Designing a minibinder against a Paenibacillus NUDIX hydrolase

This site asks a binder to satisfy exposed backbone hydrogen-bonding groups while covering nonpolar strand side chains, all next to charged residues that are costly to bury unpaired. The target is a NUDIX hydrolase from Paenibacillus, possibly one domain of it, and the binder has 82 residues. All structures and binding outcomes here are computational estimates, and none has been measured.

Target: MDNTQLLIRHNGISIYEEASGKVYYTKENHVSVVVLAKSGDQLLLIRQYRAAVDDYVIQLPGGGVGEEEDQESAARREMMEETGCTCGKLHYLGKLYPASWRCNEIAHVYYTG

Starting binder: GDTTVLRAAVASFEEDDDDDLNRIVINVTLTVPNSDGEEVEVELRIRRRRFDDGTVVLSARRLNDPDDDVPFGFGYFAFDDD

Modelled complex:
């Protein structure tokens, strides 16, 4: 049985260390959405600076799901905020863990085309 | 923050016929600045697959010459170890 210790809690993030020495964190706001957004002959992507890697990354439009917001509403909101586009029908493509060895983040994937 | 939308030209789009969209493969081209600020063309293959056991993988792979130092989206793409 691994004993896990809380090391730090700050701003909704909690960092833990397992007996093995592995470190992971949990976020209170850990659920997000991402959208495969095909618009005519174009796929909408975003380019965003990420301080953690000190670099720009190319990724799918998306973001965190608000506390009282359902996932599909979050997908439509993030699409408008990031790309300026409204979405027709959104097809749910499933759930994935972007980095399960490191944190509890969950991403729900949607498609519109 | 400092987010820019990219409208990547779809070179090909493939999906399964069924209602589940078990397999989506999209090849796109887009133009992005490299680390020196020069615009370069990037070809990507974005793939979403659902396997029979319900497992889902979402991945992206650069298709053209990797000599350019261009950032590749990592955060919301599922990591495929294989």
């Amino acid at each position: 049985m691994d004993n896990t210790q809380l090391l730090i809690r700050h701003n909704g993030i909690s960092i833990y260390e397992e007996a093995s020495g592995k470190v992971y964190y949990t976020k209170e706001n850990h659920v997000s959405v991402v959208v495969l957004a095909k618009s005519g002959d174009q796929l909408l992507l975003i380019r965003q600076y990420r301080a953690a890697v000190d670099d720009y990354v190319i990724q799918l439009p998306g973001g965190g799901v608000g506390e009282e917001e359902d996932q599909e509403s979050a997908a439509r909101r993030e699409m408008m905020e990031e790309t300026g586009c409204t979405c027709g029908k959104l097809h749910y493509l499933g759930k994935l863990y972007p980095a399960s060895w490191r944190c509890n983040e969950i991403a729900h994937v949607y498609y519109t085309g | 923050g400092d987010t820019t939308v990219l409208r990547a030209a779809v070179a090909s789009f493939e999906e399964d016929d069924d209602d589940d969209l078990n397999r989506i493969v999209i090849n796109v081209t887009l133009t992005v600045p490299n680390s020196d600020g020069e615009e370069v063309e990037v070809e990507l293959r974005i793939r979403r697959r659902r396997f029979d056991d319900g497992t889902v993988v979402l991945s992206a792979r650069r298709l053209n010459d990797p000599d350019d130092d261009v950032p590749f989206g990592f955060g919301y793409f599922a990591f495929d170890d294989d």

At the start, the binder's first strand pairs with the target backbone between Asp41 and Arg47, while its other strands reach target Leu43, Leu93 and Leu96. Each design is built on and compared with the template, the best binder so far. Changes always refer to the binder.

1. R7Q and L58F together leave predicted binding about level. In the first strand, Gln7 still rests against target Gln42 and Leu44 but lacks the arginine's hydrogen bond to Gln42. In the fourth, Phe58 keeps the leucine's contacts with target Leu60, Leu96 and Val109 and adds Leu36. This nonpolar patch seems to have room for a ring, but the template is unchanged.

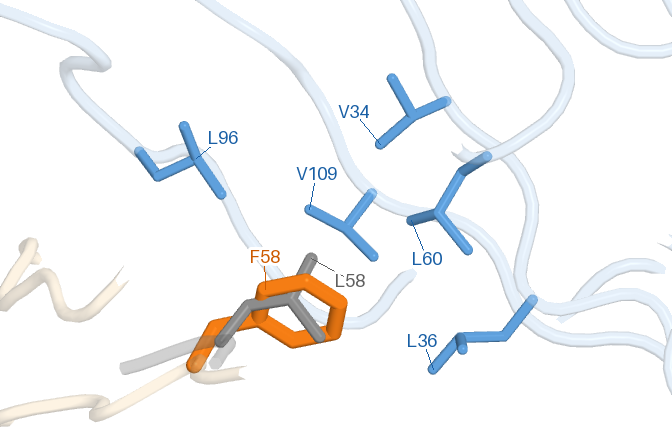
L58F beside target Val34, Leu36, Leu60, Leu96 and Val109, with the old side chain gray, the new one orange and target residues blue. Only one of the repeated predictions is pictured each time, with dashes for its possible hydrogen bonds; the text follows the consensus of the predictions, so the two can differ.

2. L44R with I46P gives a large predicted loss and is dropped. Both original third-strand residues only graze the target, near its Leu45, and the variant cannot be placed reliably. Proline removes a backbone hydrogen-bond donor and arginine puts charge at a nonpolar position, so either might disturb the binder's own sheet.

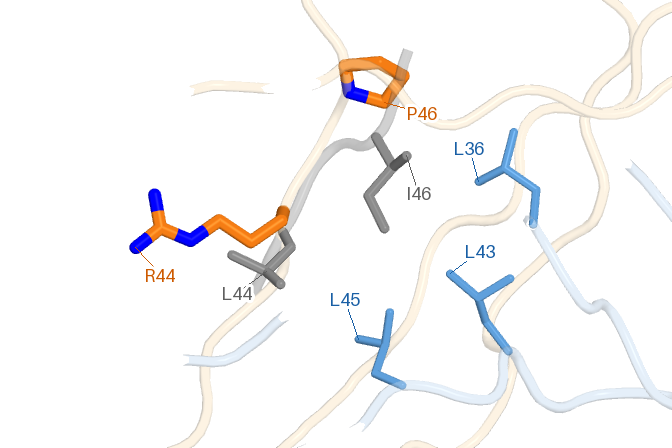
I46P and L44R laid onto the earlier pose, near target Leu36, Leu43 and Leu45.

3. V28R and R48E are predicted to impair binding severely, so the template stands. Binder Val28, in the second strand, had covered target Leu43, and Arg48, in the third, had lain against target Leu93 and hydrogen-bonded to its backbone. No trustworthy pose emerges. Charge is plausibly unwelcome beside Leu43, and glutamate cannot replace arginine as a donor.

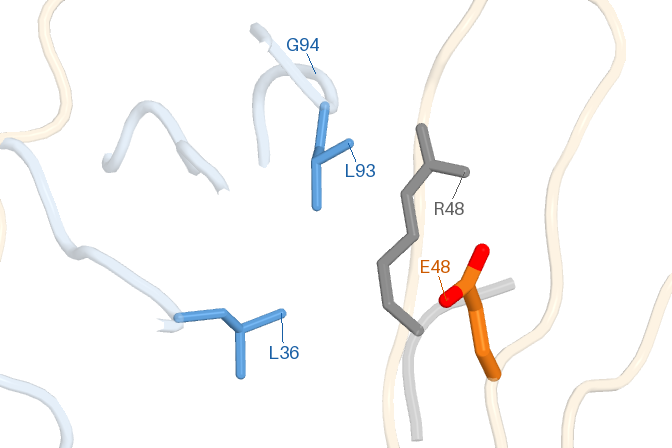
R48E laid onto the earlier pose, near target Leu36, Leu93 and Gly94.

4. Y76D plus D81P is predicted to improve binding and becomes the template. Both lie in the binder's C-terminal loop. Asp76 gives up the tyrosine's contacts with target Val34 and Gln59, and position 81 has no lasting contact before or after. Meanwhile, binder Pro71 gains a backbone hydrogen bond to target Ile58, and Phe74 replaces Phe77 against target Gln59. The benefit may come from this resettling of the loop.

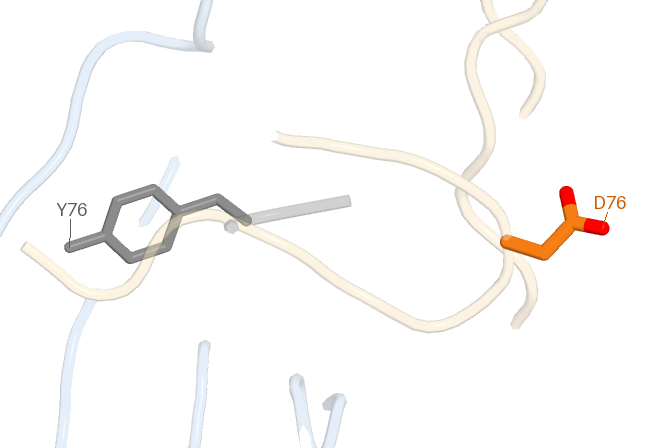
Y76D with the old binder laid onto the new pose, and no target residue close enough to draw.

5. With V28I and P33A, predicted affinity is much lower, and neither is kept. Ile28 leaves target Leu43 and only brushes Leu36, while Ala33, further along the second strand, loses the proline's contact with target Arg47. The pose shifts, bringing binder Leu30 onto target Leu43. Even modest changes along this strand may upset the fit.

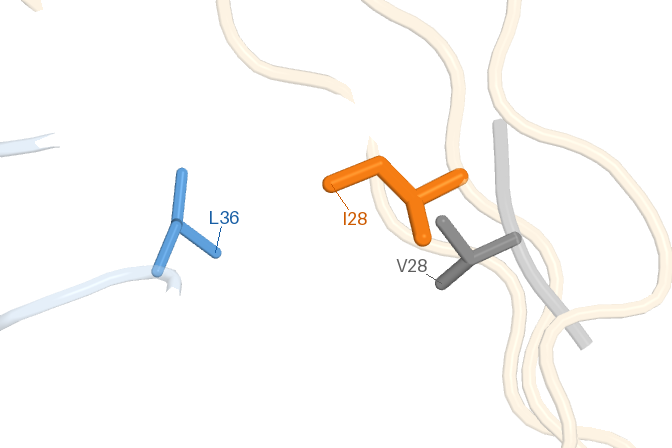
V28I near target Leu36, with the old binder laid onto the new pose.

6. L6I and F74H make little predicted difference, and the template stays. First-strand Ile6 retains the backbone bond and packing with target Leu45 but loses the leucine's reach to Ile46, Arg47 and Ile58. In the loop, His74 lets go of target Gln59, which binder Phe77 takes up. The preserved strand pairing and this exchange may cushion the lost contacts.

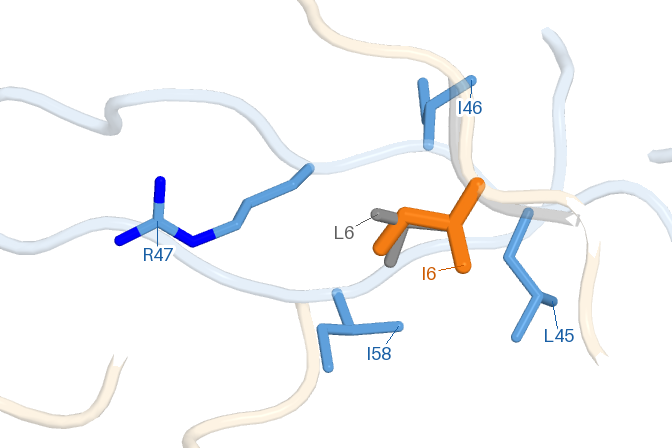
L6I beside target Leu45, Ile46, Arg47 and Ile58.

7. V5W with A8E is far less likely to bind, by the model, and is discarded. In the first strand, Val5 had touched target Thr83 and Ala8 had paired with the backbone of target Leu43. The variant's pose is uncertain. Tryptophan's bulk or a carboxylate near nonpolar residues could obstruct the pairing.

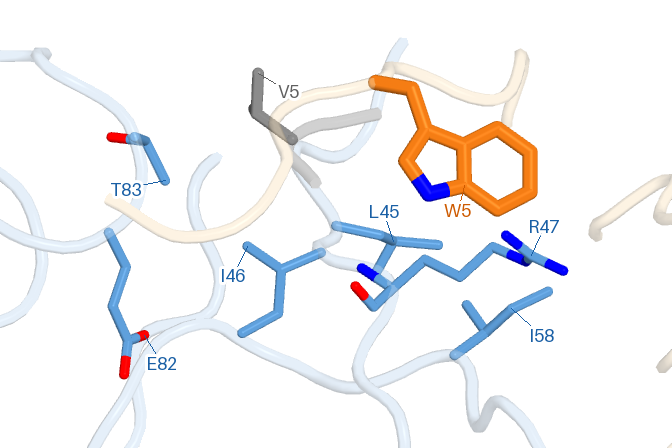
V5W near target Leu45, Ile46, Glu82 and Thr83.

8. V5F and F13Y yield no clear predicted change and are not adopted. Phe5 keeps the contact with target Thr83 and adds Leu44, so this position can evidently hold a ring. Further along the same strand, Tyr13 still lies against target Lys38 and Tyr111 and adds a hydrogen bond to the latter. That bond may merely replace one to water.

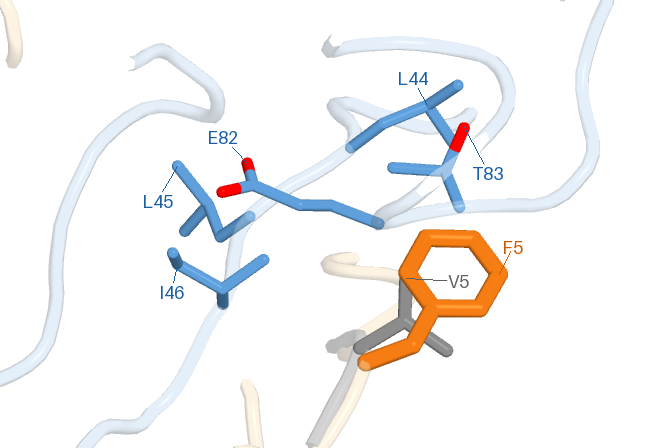
V5F near target Leu44, Ile46, Glu82 and Thr83.

9. L58A and P71A are predicted to diminish binding and are set aside. Binder Leu58 had packed against target Leu96 and Val109, whereas alanine scarcely reaches Leu96. In the loop, Ala71 preserves the backbone bond to target Ile58 but loses the proline's contact with Asp55. Reduced packing is a likely cause, though the two effects cannot be separated.

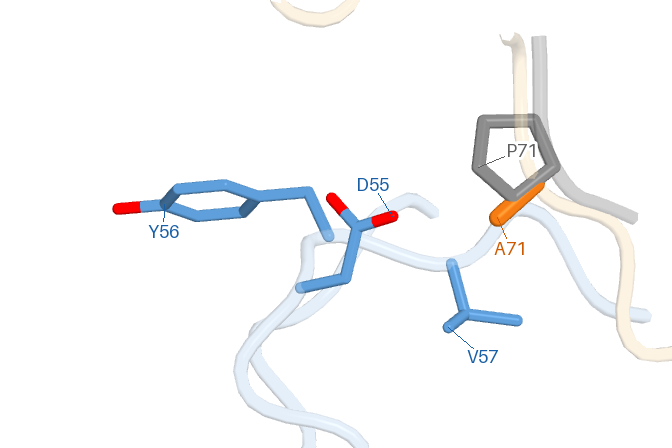
P71A beside target Asp55, Tyr56 and Val57.

10. For S35F with F74L, predicted affinity holds steady, as does the template. Phe35 loses the serine's hydrogen bond to target Asp55, and Leu74 trades target Gln59 for Leu60. Neither original loop contact appears essential.

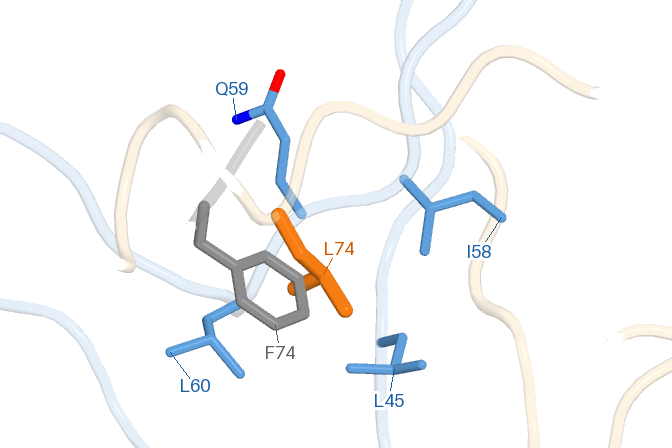
F74L near target Ile58, Gln59 and Leu60.

11. V10H and F74W bring a steep predicted loss and are not retained. First-strand Val10 had packed against target Asp41, Gln42 and Leu43, with a backbone bond to Asp41. His10 hardly meets Asp41, and that bond passes to binder Ala11, suggesting a slipped strand. Trp74 loses target Gln59, but so did His74 and Leu74 with little predicted cost, which makes histidine at 10 the likelier cause.

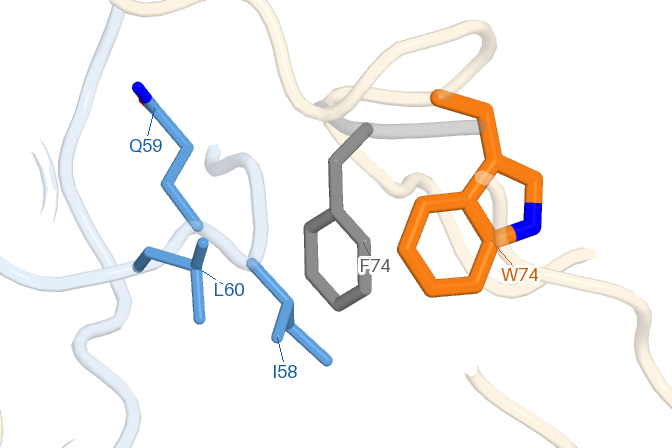
F74W near target Ile58, Gln59 and Leu60.

12. V10I and F72L are predicted to boost binding, and both enter the template. Ile10 keeps the valine's contacts and backbone bond while also reaching target Lys38. In the loop, Leu72 rests on target Ile58 as phenylalanine did, and binder Pro71 gains target Val57. Isoleucine may add coverage while keeping a branched shape suited to a strand, although neither change is tested alone.

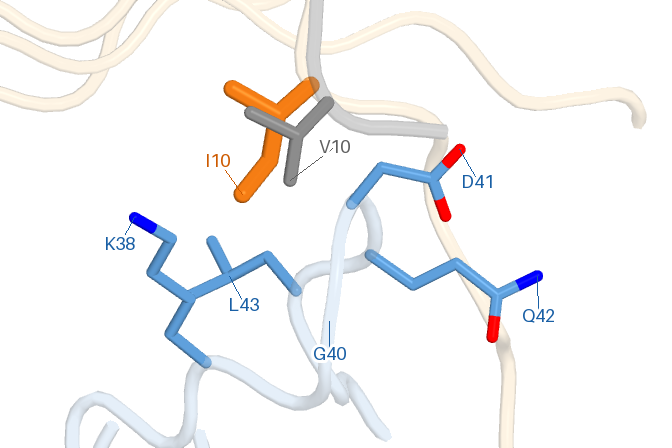
V10I beside target Lys38, Asp41, Gln42 and Leu43.

13. I10Y with V28W sharply lowers predicted affinity, leaving the template as it is. Binder Ile10 and Val28 had both packed against target Leu43, and the variant has no dependable pose. Two large rings probably crowd a region that suits compact aliphatic side chains.

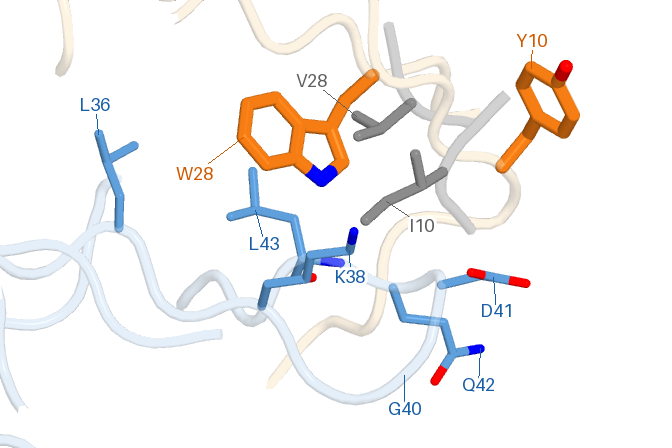
I10Y and V28W near target Leu36, Lys38, Asp41, Gln42 and Leu43.

14. D2R and R48A give a predicted gain and are carried forward. At the N-terminus, Arg2 only skims target Arg47 and Gln48, much as aspartate did. Ala48 gives up the packing and hydrogen bond with target Leu93, but binder Arg50 takes over both, and Gly54 gains a backbone bond to target Lys95. The smaller side chain may let this part of the sheet settle against the target.

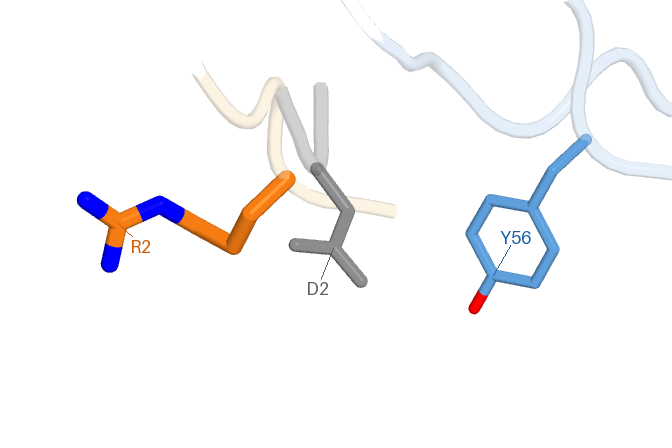
D2R near target Tyr56.

15. P71K and G75R are roughly neutral for predicted binding and are not taken up. Lys71 keeps the proline's contacts with target Asp55 and Val57 and its backbone bond to Ile58, and adds a salt bridge to Asp55. Arg75, in the same loop, loses glycine's faint contact with target Pro98. Desolvation or greater flexibility may offset the new ion pair.

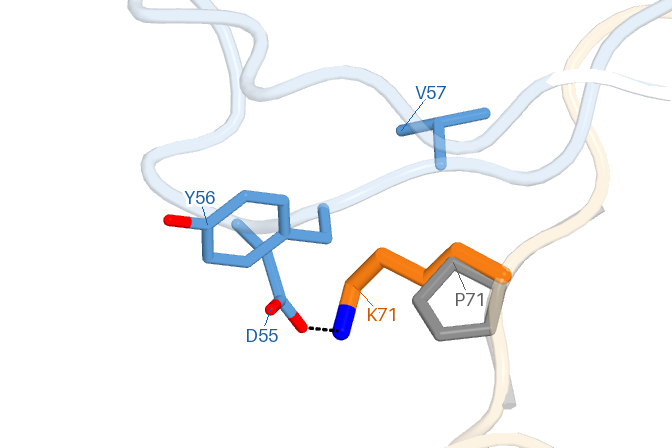
P71K beside target Asp55, Tyr56 and Val57.

16. I24V with P81S is predicted to impair binding, so the template remains. Second-strand Ile24 had spanned target Leu36, Leu93 and Tyr111, but the shorter valine reaches only Tyr111. Ser81 grazes target Glu78, where proline made no lasting contact. Thinner nonpolar packing is a plausible cause, though removing the proline could also matter.

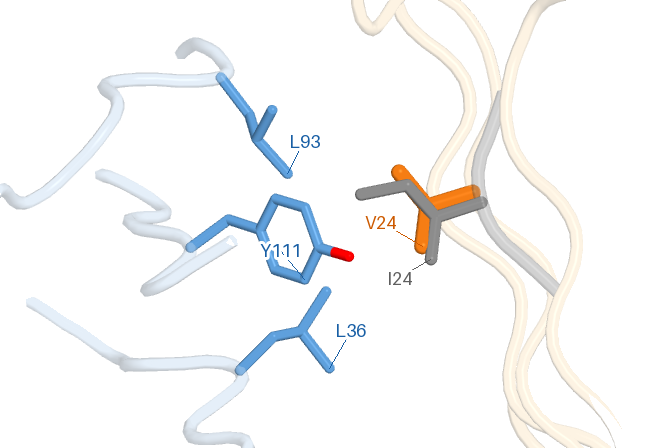
I24V beside target Leu36, Leu93 and Tyr111.

The best binder overall is design 14, which carries D2R, V10I, R48A, F72L, Y76D and D81P. Its interface is confidently modelled, and its predicted binding is far better than at the start.

Final binder: GRTTVLRAAIASFEEDDDDDLNRIVINVTLTVPNSDGEEVEVELRIRARRFDDGTVVLSARRLNDPDDDVPLGFGDFAFDPD

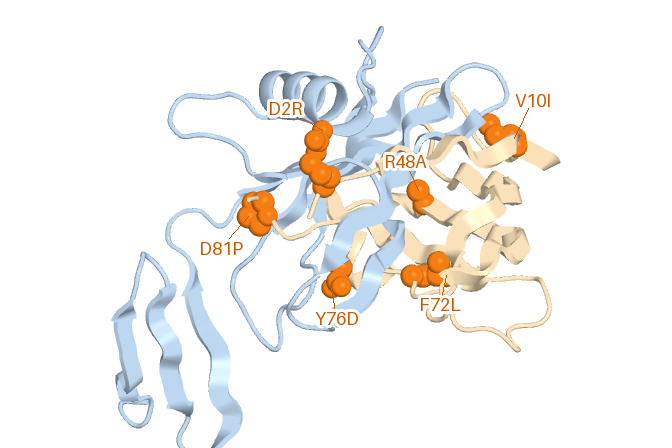
The final complex, with the target pale blue, the binder pale orange and side chains that differ from the start as orange spheres.

The predictions favor a binder that pairs backbone with the target in three places: binder positions 4, 6, 8 and 10 along target Asp41 to Arg47, positions 71 and 73 at target Ile58, and positions 54 and 56 at target Lys95. Around these, they favor well-fitted nonpolar side chains: isoleucine at 10 by target Lys38, isoleucine at 24 across target Leu36, Leu93 and Tyr111, valine at 28 on target Leu43, and leucine or phenylalanine at 58 by target Leu60 and Val109. A small residue at 48 works in the model with binder Arg50 bonding to target Leu93.

The predictions discourage rings at 10, replacing Val28, shortening 24 or 58, and adding charge at 8 or 44 or proline at 46. Designs that add a side-chain hydrogen bond to target Tyr111 or a salt bridge to target Asp55 show no predicted advantage. Because every change is tested with a partner, these preferences for single positions remain inferences.